Q: On this target, one aromatic residue near the start of a helix catches the eye: a tyrosine with a hydrophobic groove on one side and acidic residues close by. What are we looking at?

A: The target is a putative Smr domain-containing protein from Termititenax, perhaps only one domain of it. The binder is a nanobody, a single antibody domain that makes contact mostly through three loops. Every structure here, and every verdict on binding, comes from computation; nobody has measured any of it.

Q: Here are the two starting sequences, each numbered straight through from its first residue.
Target: MLKIKRFDLHPYRPTVDEALVLVEQALLSAKRRGCKAVKIIHGCGKIRAELPEFLRGRYKFCAGDKFELFAEEGRAILTACPELAKDRDFNKYNAGITVVAL
Starting binder: QVQLVESGGGSVQAGGSLRLSCAASGSIFGIIFIGWYRQAPGKQRELVAAIASNGITYYADFVKGRFTISRDNAKNTVYLQMNSLKPEDTAVYYCKALEGDDDGNPSASSYWGQGTQVTVSS

Computed backbone of the complex, before any changes:
């Protein structure tokens, strides 16, 4: 069972509306398969700006630039999924990703 | 490798209905997303509705409540039921299929149909 699913939007370069559809599909599919978290790779543009509002109230999540122990969001996501402490983007301040706990 | 054929367009009076079909053929098993887009004269092509391979649907704010997207997997066909049509819905309607890679991520490969005209007269 894959504990952390990597979901990369870059090869397609979706519009924001397309990206949100694809993200919702990916999160629900990963949850059904028993994944513990999804790392969404979206870049530093409009998708990054819109994704938090889509996720708020639905999922616990952490922006990549808060994915560290000195931010509340980072501590909360690691409490939800401790395996994320070994992720290559941990402590890298990568604003082009968002980590979502399932 | 994927062919999309739209049908069901035509002319209709305001308040009327049309059902568009997007029939997919070829190497279709890698498709993760099919969307309906429209382009009115002088405007950019815009997403109207979409359905993902897992059945999740999307509707643009301007068409919610009037249009319904659905899929018949046995026929490899996606439908757009358009009710309560308005003159501002006049456009060429296109379907687009998006291919995923082996991990289900969207790839650079997408496919467009040739479009079907919808004309709504007042």
């Amino acid at each position: 069972m894959l504990k952390i699913k990597r979901f990369d939007l870059h090869p397609y370069r979706p519009t924001v509306d397309e990206a949100l559809v694809l993200v919702e599909q990916a999160l629900l599919s990963a949850k059904r398969r028993g994944c513990k978290a999804v790392k969404i790779i979206h870049g530093c543009g409009k998708i990054r700006a819109e994704l938090p509002e889509f996720l708020r109230g639905r999922y616990k999540f952490c922006a990549g630039d808060k994915f560290e122990l000195f931010a509340e969001e980072g501590r909360a996501i690691l409490t939800a999924c401790p395996e994320l402490a070994k992720d290559r983007d941990f402590n890298k301040y990568n604003a082009g990703i968002t980590v979502v706990a399932l | 490798q994927v062919q999309l054929v739209e049908s069901g367009g035509g002319s209709v009076q305001a308040g009327g209905s049309l059902r568009l079909s997007c029939a997919a053929s070829g190497s279709i098993f890698g498709i993760i997303f099919i969307g309906w887009y429209r382009q009115a004269p002088g405007k950019q092509r815009e997403l109207v509705a979409a359905i993902a391979s897992n059945g999740i649907t999307y509707y643009a704010d301007f068409v919610k409540g009037r249009f319904t997207i659905s899929r018949d997997n046995a026929k490899n066909t996606v439908y757009l039921q358009m009710n309560s049509l308005k003159p501002e819905d006049t456009a060429v309607y296109y379907c687009k299929a998006l291919e995923g890679d082996d991990d289900g991520n969207p790839s650079a490969s997408s496919y467009w149909g040739q479009g079907t005209q919808v004309t709504v007269s007042s």

A: The tyrosine is the target's Tyr12. In the starting model, the binder's third loop covers it with Lys96, Leu98 and Pro106, and Lys96 also forms a salt bridge with the target's Glu18. Further along, the second loop lies over the target's Gln25, while Asn105 in the third loop reaches the strand residues Phe7 and Asp8.

Q: Take the first step, Tyr58Lys/Leu98Ile, in the second and third loops. If I introduce both, does binding go down?

A: No, it is predicted to go up, so both are carried forward. Tyr58 hydrogen-bonds to the target's Asp17 and packs against Asp17 and Val21. Lys58 loses that hydrogen bond but keeps the packing, and its positive charge probably suits acidic Asp17. Ile98 still touches Tyr12 but no longer Leu22. Ile32 and Ser53 gain hydrogen bonds to Gln25. The step can't say which substitution helps.

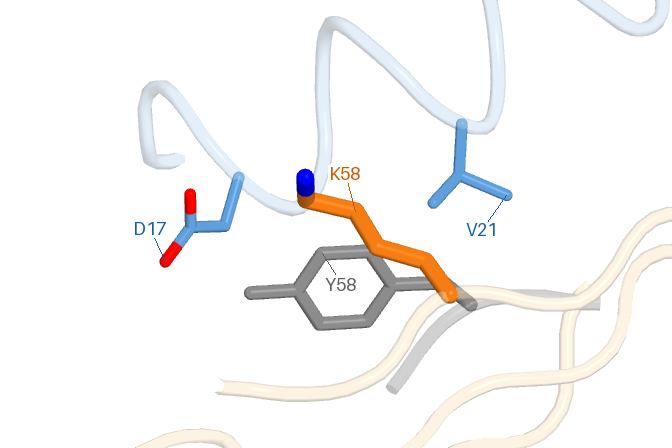
Close-up of Tyr58Lys beside the target's Asp17 and Val21, with the old side chain gray, the new one orange and the target's residues blue. Dashes in these pictures mark polar contacts in a single prediction; only those that persist from model to model count as bonds in the text.

Q: Next, Asn105Asp/Pro106Trp, neighbors in the third loop. Is the pair likely to be harmful to binding?

A: Yes, likely harmful, by prediction. Asn105's side chain hydrogen-bonds to the backbone of the target's Asp8, and Asp105 makes no lasting contact; a negative charge is probably unwelcome beside that acidic residue. Pro106 sits among Phe7, Leu9, Tyr12 and Leu22, whereas Trp106 rests only on Pro11. Lys96 also loses its hydrogen bond to Tyr12. A new salt bridge from Asp102 to the target's Arg33 doesn't make up for this. The blame can't be divided, and the running best stays put.

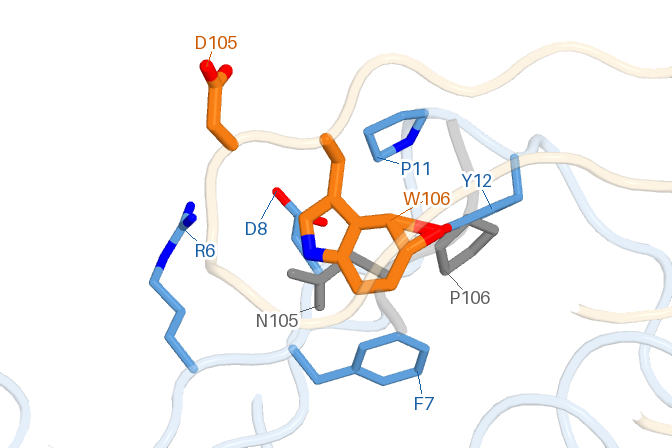
Close-up of Asn105Asp/Pro106Trp with the target's Arg6, Phe7, Asp8, Pro11 and Tyr12.

Q: Classify the effect of Asp102Gln, also in the third loop, on interface affinity: enhancing, neutral or detrimental?

A: Neutral, as modelled. Neither Asp102 nor Gln102 holds any steady contact with the target, so giving up the charge probably costs little. The substitution isn't carried forward.

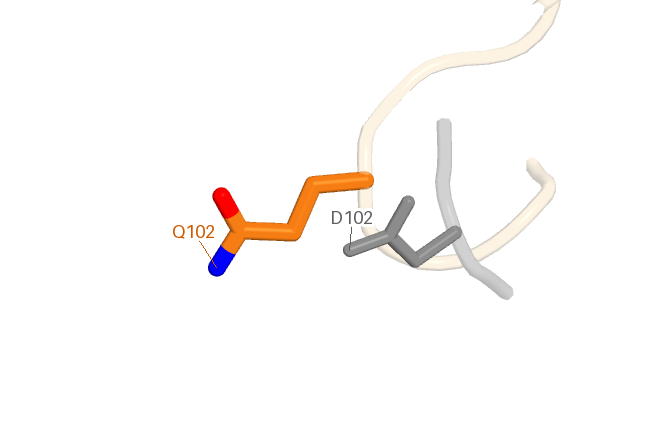
Close-up of Asp102Gln, with no target residue close enough to be drawn.

Q: Claim: the Lys96Arg/Asn105Val variant is a better binder than the running best. Agree or disagree?

A: Disagree; it is predicted to bind far worse. Arg96 keeps the salt bridge with the target's Glu18 but loses Lys96's contacts with Tyr12. Val105 packs on Lys5, Phe7, Ala26 and Ala30, yet valine's nonpolar side chain can't replace asparagine's hydrogen bond to the Asp8 backbone. Ile32 and Ser53 lose their backbone hydrogen bonds to Gln25 as well. The two substitutions can't be separated, and neither is kept.

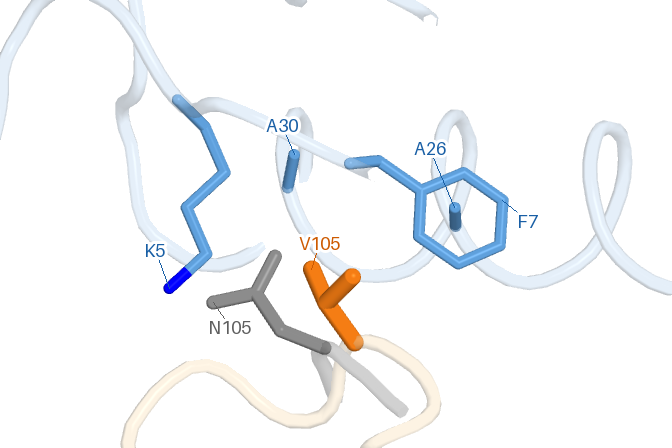
Close-up of Asn105Val with the target's Lys5, Phe7, Ala26 and Ala30.

Q: Now Phe33Leu/Pro106Arg, in the first and third loops. Is this variant worse at binding than the running best?

A: Yes, much worse in the predictions. Phe33 packs on the target's Glu18, Val21 and Leu22; the smaller Leu33 reaches only Val21. Pro106 gives up its whole hydrophobic patch, and Arg106 just grazes Pro11, perhaps because a charged side chain fits poorly among greasy ones. Lys96 and Asp103 also lose hydrogen bonds, to Tyr12 and Lys5. Either substitution could be the main culprit, and the running best is unchanged.

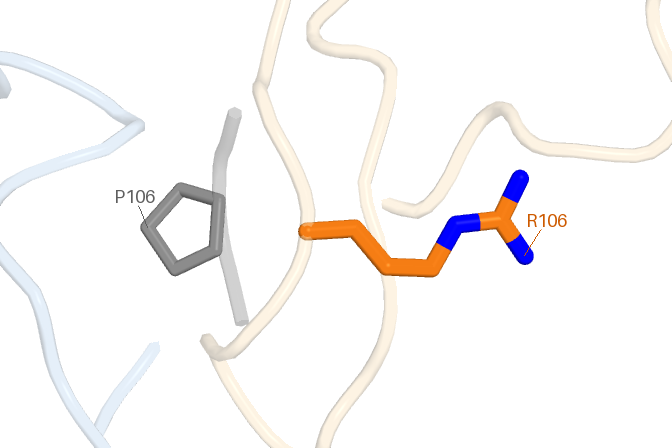
Close-up of Pro106Arg, with no target residue close enough to be drawn.

Q: Does Ser110Ile, near the end of the third loop, confer improved recognition of the target?

A: No, recognition is predicted to worsen sharply. The contacts don't explain it: Ser110 packs on the target's Tyr12, Ile110 does too, and Asp103 even gains a salt bridge with Arg33. Isoleucine's extra bulk is a possible cause, but only a guess. Ser110 stays.

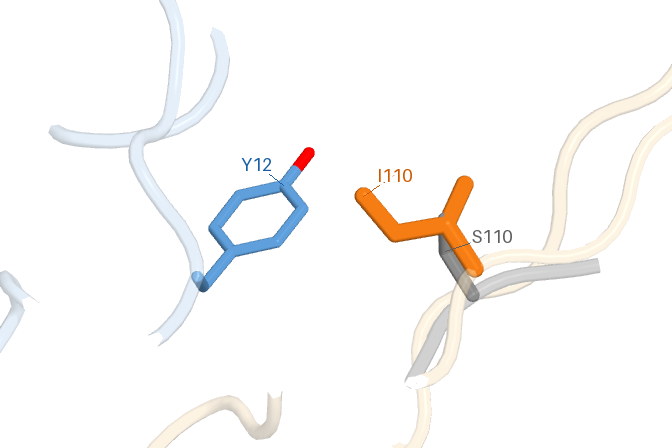
Close-up of Ser110Ile beside the target's Tyr12.

Q: If I introduce Ala52His/Pro106Trp, in the second and third loops, does binding go down?

A: Yes, it is expected to drop a long way. Ala52 packs on the target's Gln25 and Pro106 on Phe7, Leu9, Tyr12 and Leu22. With both replaced, the model finds no placement it can trust, so there are no new contacts to read. Both new side chains are much larger, which may be the trouble, but the pair hides which matters more. The running best stands.

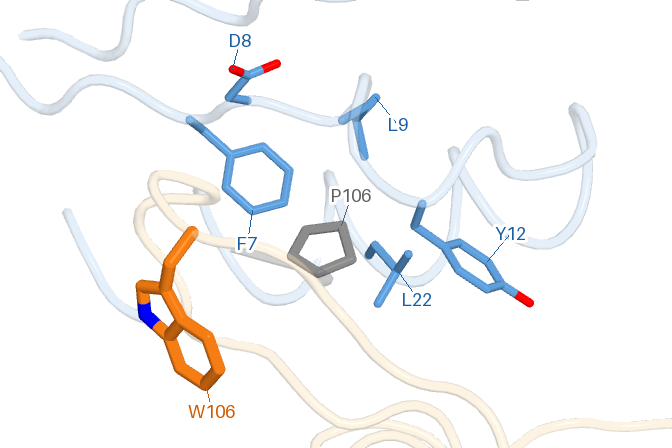
Close-up of Pro106Trp, laid onto the earlier design's pose, with the target's Phe7, Asp8, Leu9, Tyr12 and Leu22.

Q: Ala52Met alone, then. Is it likely to be harmful to binding?

A: Yes, likely very harmful, according to the predictions. Ala52 sits snugly on Gln25, and with methionine there the model again can't settle on a reliable pose. A long side chain probably has too little room at this point. Since this step changes nothing else, it shows that position 52 can spoil the prediction by itself. Alanine is retained.

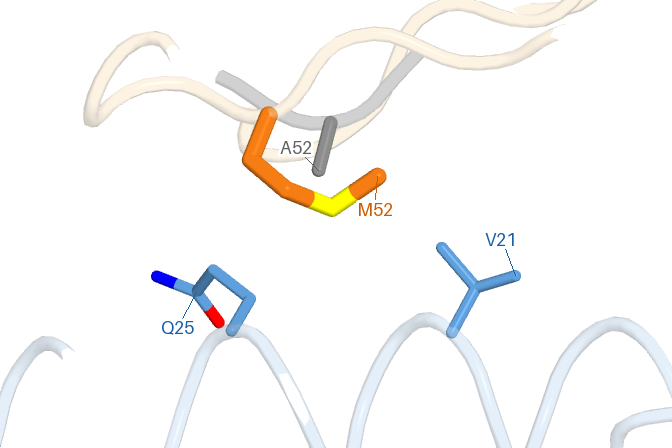
Close-up of Ala52Met with the target's Val21 and Gln25.

Q: Classify the effect of Ala108Asp, in the third loop, on interface affinity: enhancing, neutral or detrimental?

A: Detrimental, the predictions say. Ala108 makes only slight contact with the target's Pro11 and Tyr12, and Asp108 does no better. The new charge finds no partner there, which may be why it doesn't pay. Ile32 also loses its backbone hydrogen bond to Gln25. The running best keeps Ala108.

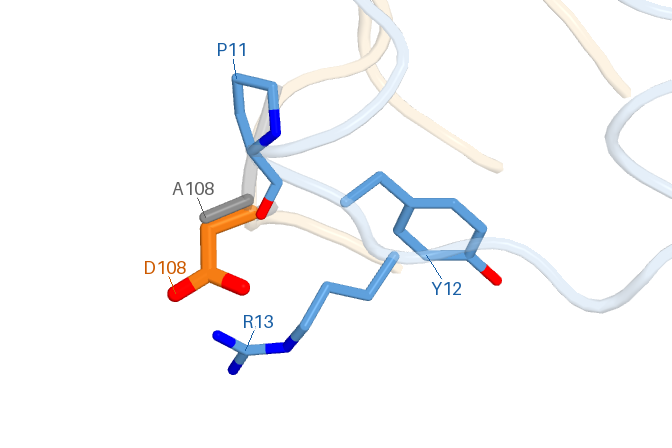
Close-up of Ala108Asp with the target's Pro11, Tyr12 and Arg13.

Q: Claim: the Asn105Tyr variant is a better binder than the running best. Agree or disagree?

A: Disagree; it is predicted to bind far worse. Asn105 holds the backbone of the target's Asp8 through its side chain. With Tyr105 no dependable pose emerges, so the fate of that hydrogen bond is unknown. The large aromatic ring is probably too big for asparagine's place. This substitution stands alone, so the loss belongs to position 105, which stays asparagine.

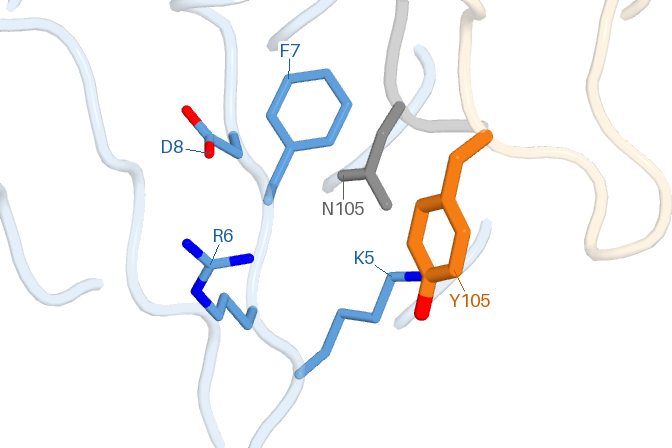
Close-up of Asn105Tyr, laid onto the earlier design's pose, with the target's Lys5, Arg6, Phe7 and Asp8.

Q: What about Asp103Pro/Asn105Ser, in the same loop? Is this variant worse at binding than the running best?

A: Yes, far worse as computed. Asp103 makes a backbone hydrogen bond to the target's Lys5, and Asn105 its usual one to Asp8; Pro103 and Ser105 hold on to neither. Serine is polar but shorter, so it may simply fall short. The whole binder shifts, Phe33 and Pro106 lose part of their packing, and new contacts from Ala108 to Pro11 and Tyr12 don't compensate. The shares of blame stay unknown, and neither substitution is adopted.

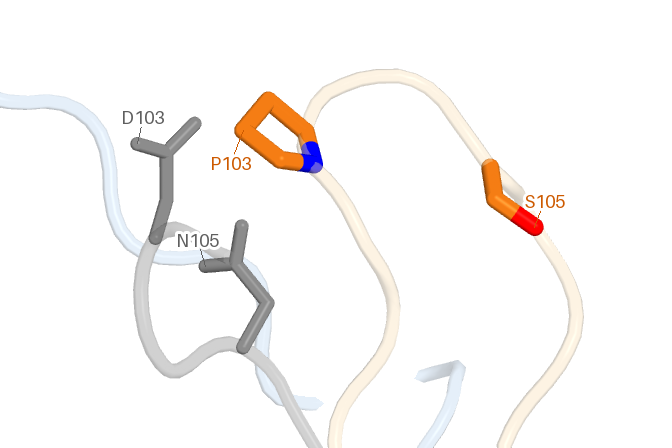
Close-up of Asp103Pro/Asn105Ser, with no target residue close enough to be drawn.

Q: Does Ser53Arg, in the second loop, confer improved recognition of the target?

A: Yes, recognition is predicted to improve, and Arg53 joins the running best. Ser53 bonds to the target's Gln25 through both backbone and side chain; Arg53 keeps only the backbone bond. Asp103, meanwhile, exchanges its backbone hydrogen bond to Lys5 for a salt bridge with Arg33. Nothing in Arg53's own contacts accounts for the gain, so its cause remains open.

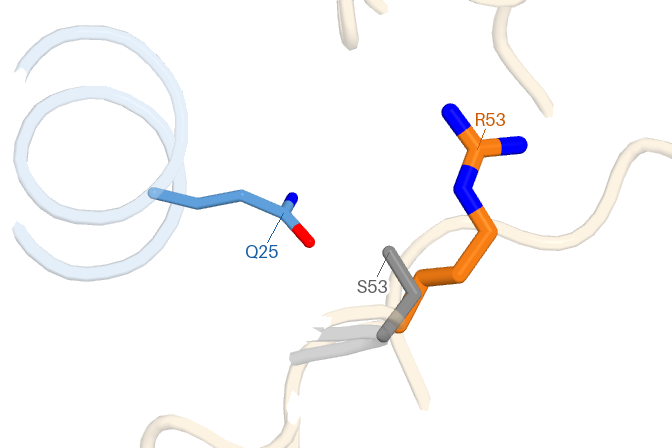
Close-up of Ser53Arg beside the target's Gln25.

Q: If I now introduce Arg53Phe/Pro106Val, does binding go down?

A: Yes, it is predicted to drop. Phe53 keeps the backbone hydrogen bond to the target's Gln25, so the visible damage is elsewhere. Val106 has no lasting contact where Pro106 packs on Phe7, Leu9, Tyr12 and Leu22. Lys96 lets go of Tyr12, and Asn105 no longer packs on Phe7. Valine is hydrophobic too, so greasiness alone doesn't seem to be enough at 106, though the paired change leaves room for doubt. Arg53 and Pro106 remain.

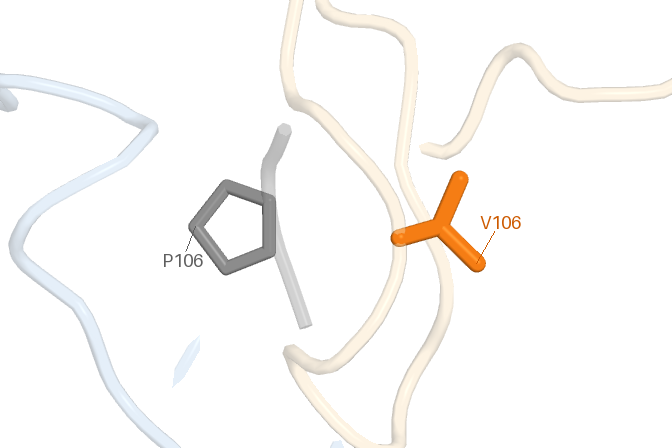
Close-up of Pro106Val, with no target residue close enough to be drawn.

Q: Is Ile56Ala, in the second loop, likely to be harmful to binding?

A: Yes, likely harmful, by prediction. Ile56 packs on the target's Glu24, Gln25 and Leu28, and Ala56 only brushes Leu28. The smaller side chain probably leaves too little hydrophobic surface in contact. Ile56 is kept.

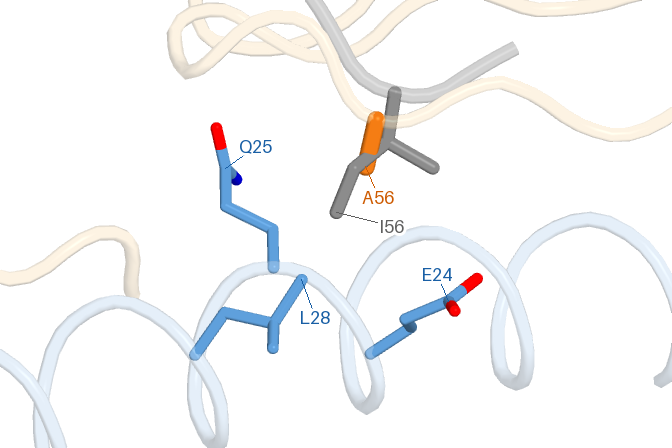
Close-up of Ile56Ala with the target's Glu24, Gln25 and Leu28.

Q: Classify the effect of Lys58Thr on interface affinity: enhancing, neutral or detrimental?

A: Detrimental, in the model's view. Lys58 packs on the target's Asp17 and Val21, while Thr58 touches only Val21. Threonine is shorter and uncharged, so it probably gives up a favorable attraction to Asp17. Ile32's backbone hydrogen bond to Gln25 goes too. Lysine holds its place.

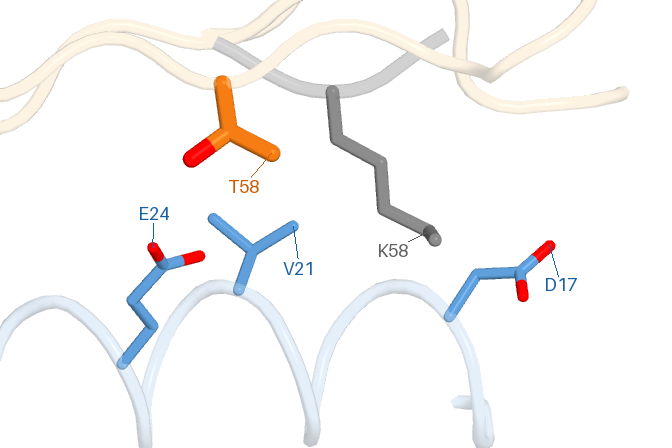
Close-up of Lys58Thr with the target's Asp17, Val21 and Glu24.

Q: Claim: the Asn105Trp variant is a better binder than the running best. Agree or disagree?

A: Disagree; it is predicted to bind much worse. Trp105 gains plenty of contact, packing on the target's Lys5, Arg6, Phe7, Ala26 and Ser29, but the hydrogen bond to the Asp8 backbone is gone and the binder shifts. Arg53 loses its bond to Gln25 and ends up near the target's Arg32, where like charges should repel. The bulky ring seems to win its own contacts at the expense of others. Asn105 stays.

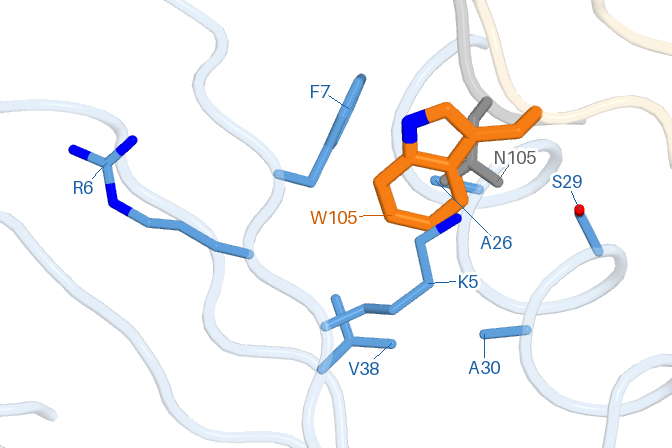
Close-up of Asn105Trp with the target's Lys5, Arg6, Phe7, Ala26, Ser29, Ala30 and Val38.

Q: And Ser110Ala: is this variant worse at binding than the running best?

A: No, the two are predicted to be comparable. Ser110 and Ala110 both pack on the target's Tyr12, so the serine's hydroxyl probably matters little. The substitution isn't carried forward.

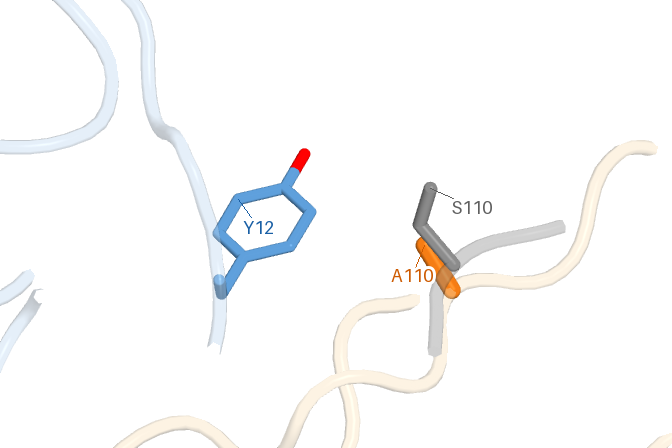
Close-up of Ser110Ala beside the target's Tyr12.

Q: Where does that leave the design?

A: The overall best is the starting nanobody with Tyr58Lys, Leu98Ile and Ser53Arg. It is predicted to bind far better than the start, with moderate confidence in its modelled interface.
Final binder: QVQLVESGGGSVQAGGSLRLSCAASGSIFGIIFIGWYRQAPGKQRELVAAIARNGITKYADFVKGRFTISRDNAKNTVYLQMNSLKPEDTAVYYCKAIEGDDDGNPSASSYWGQGTQVTVSS

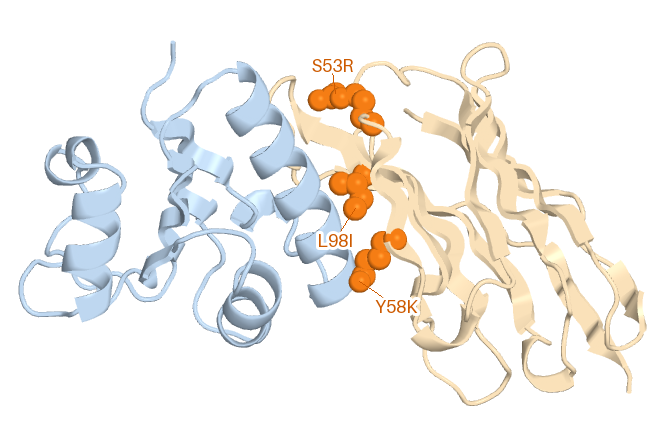
The whole final complex, target pale blue and binder pale orange, with the side chains that differ from the start as orange spheres.

Q: So what does this target want from a binder?

A: The predictions favor asparagine at 105, where its side chain can hold the backbone of the target's Asp8; tyrosine and tryptophan each fail there alone, and aspartate, valine and serine fail in company. They favor a small residue at 52, against Gln25, and at 110, against Tyr12, where alanine does as well as serine but isoleucine does not.

Position 56 wants a bulky hydrophobic side chain over Glu24, Gln25 and Leu28. Position 58 suits lysine, near Asp17: threonine is worse, and the gain over tyrosine came together with Leu98Ile, whose own share is unknown. Arginine at 53 is favored over serine, for reasons the contacts don't show.

Pro106 probably matters for the hydrophobic patch around Tyr12, since tryptophan, arginine and valine all do worse, but always alongside another substitution. Phe33 and Lys96 look useful on their contacts, though neither was changed alone.

What to avoid is large side chains at 52 or 105, a negative charge at 108, and trading the Asp8 hydrogen bond for extra packing. Position 102 seems free to vary, at least from aspartate to glutamine.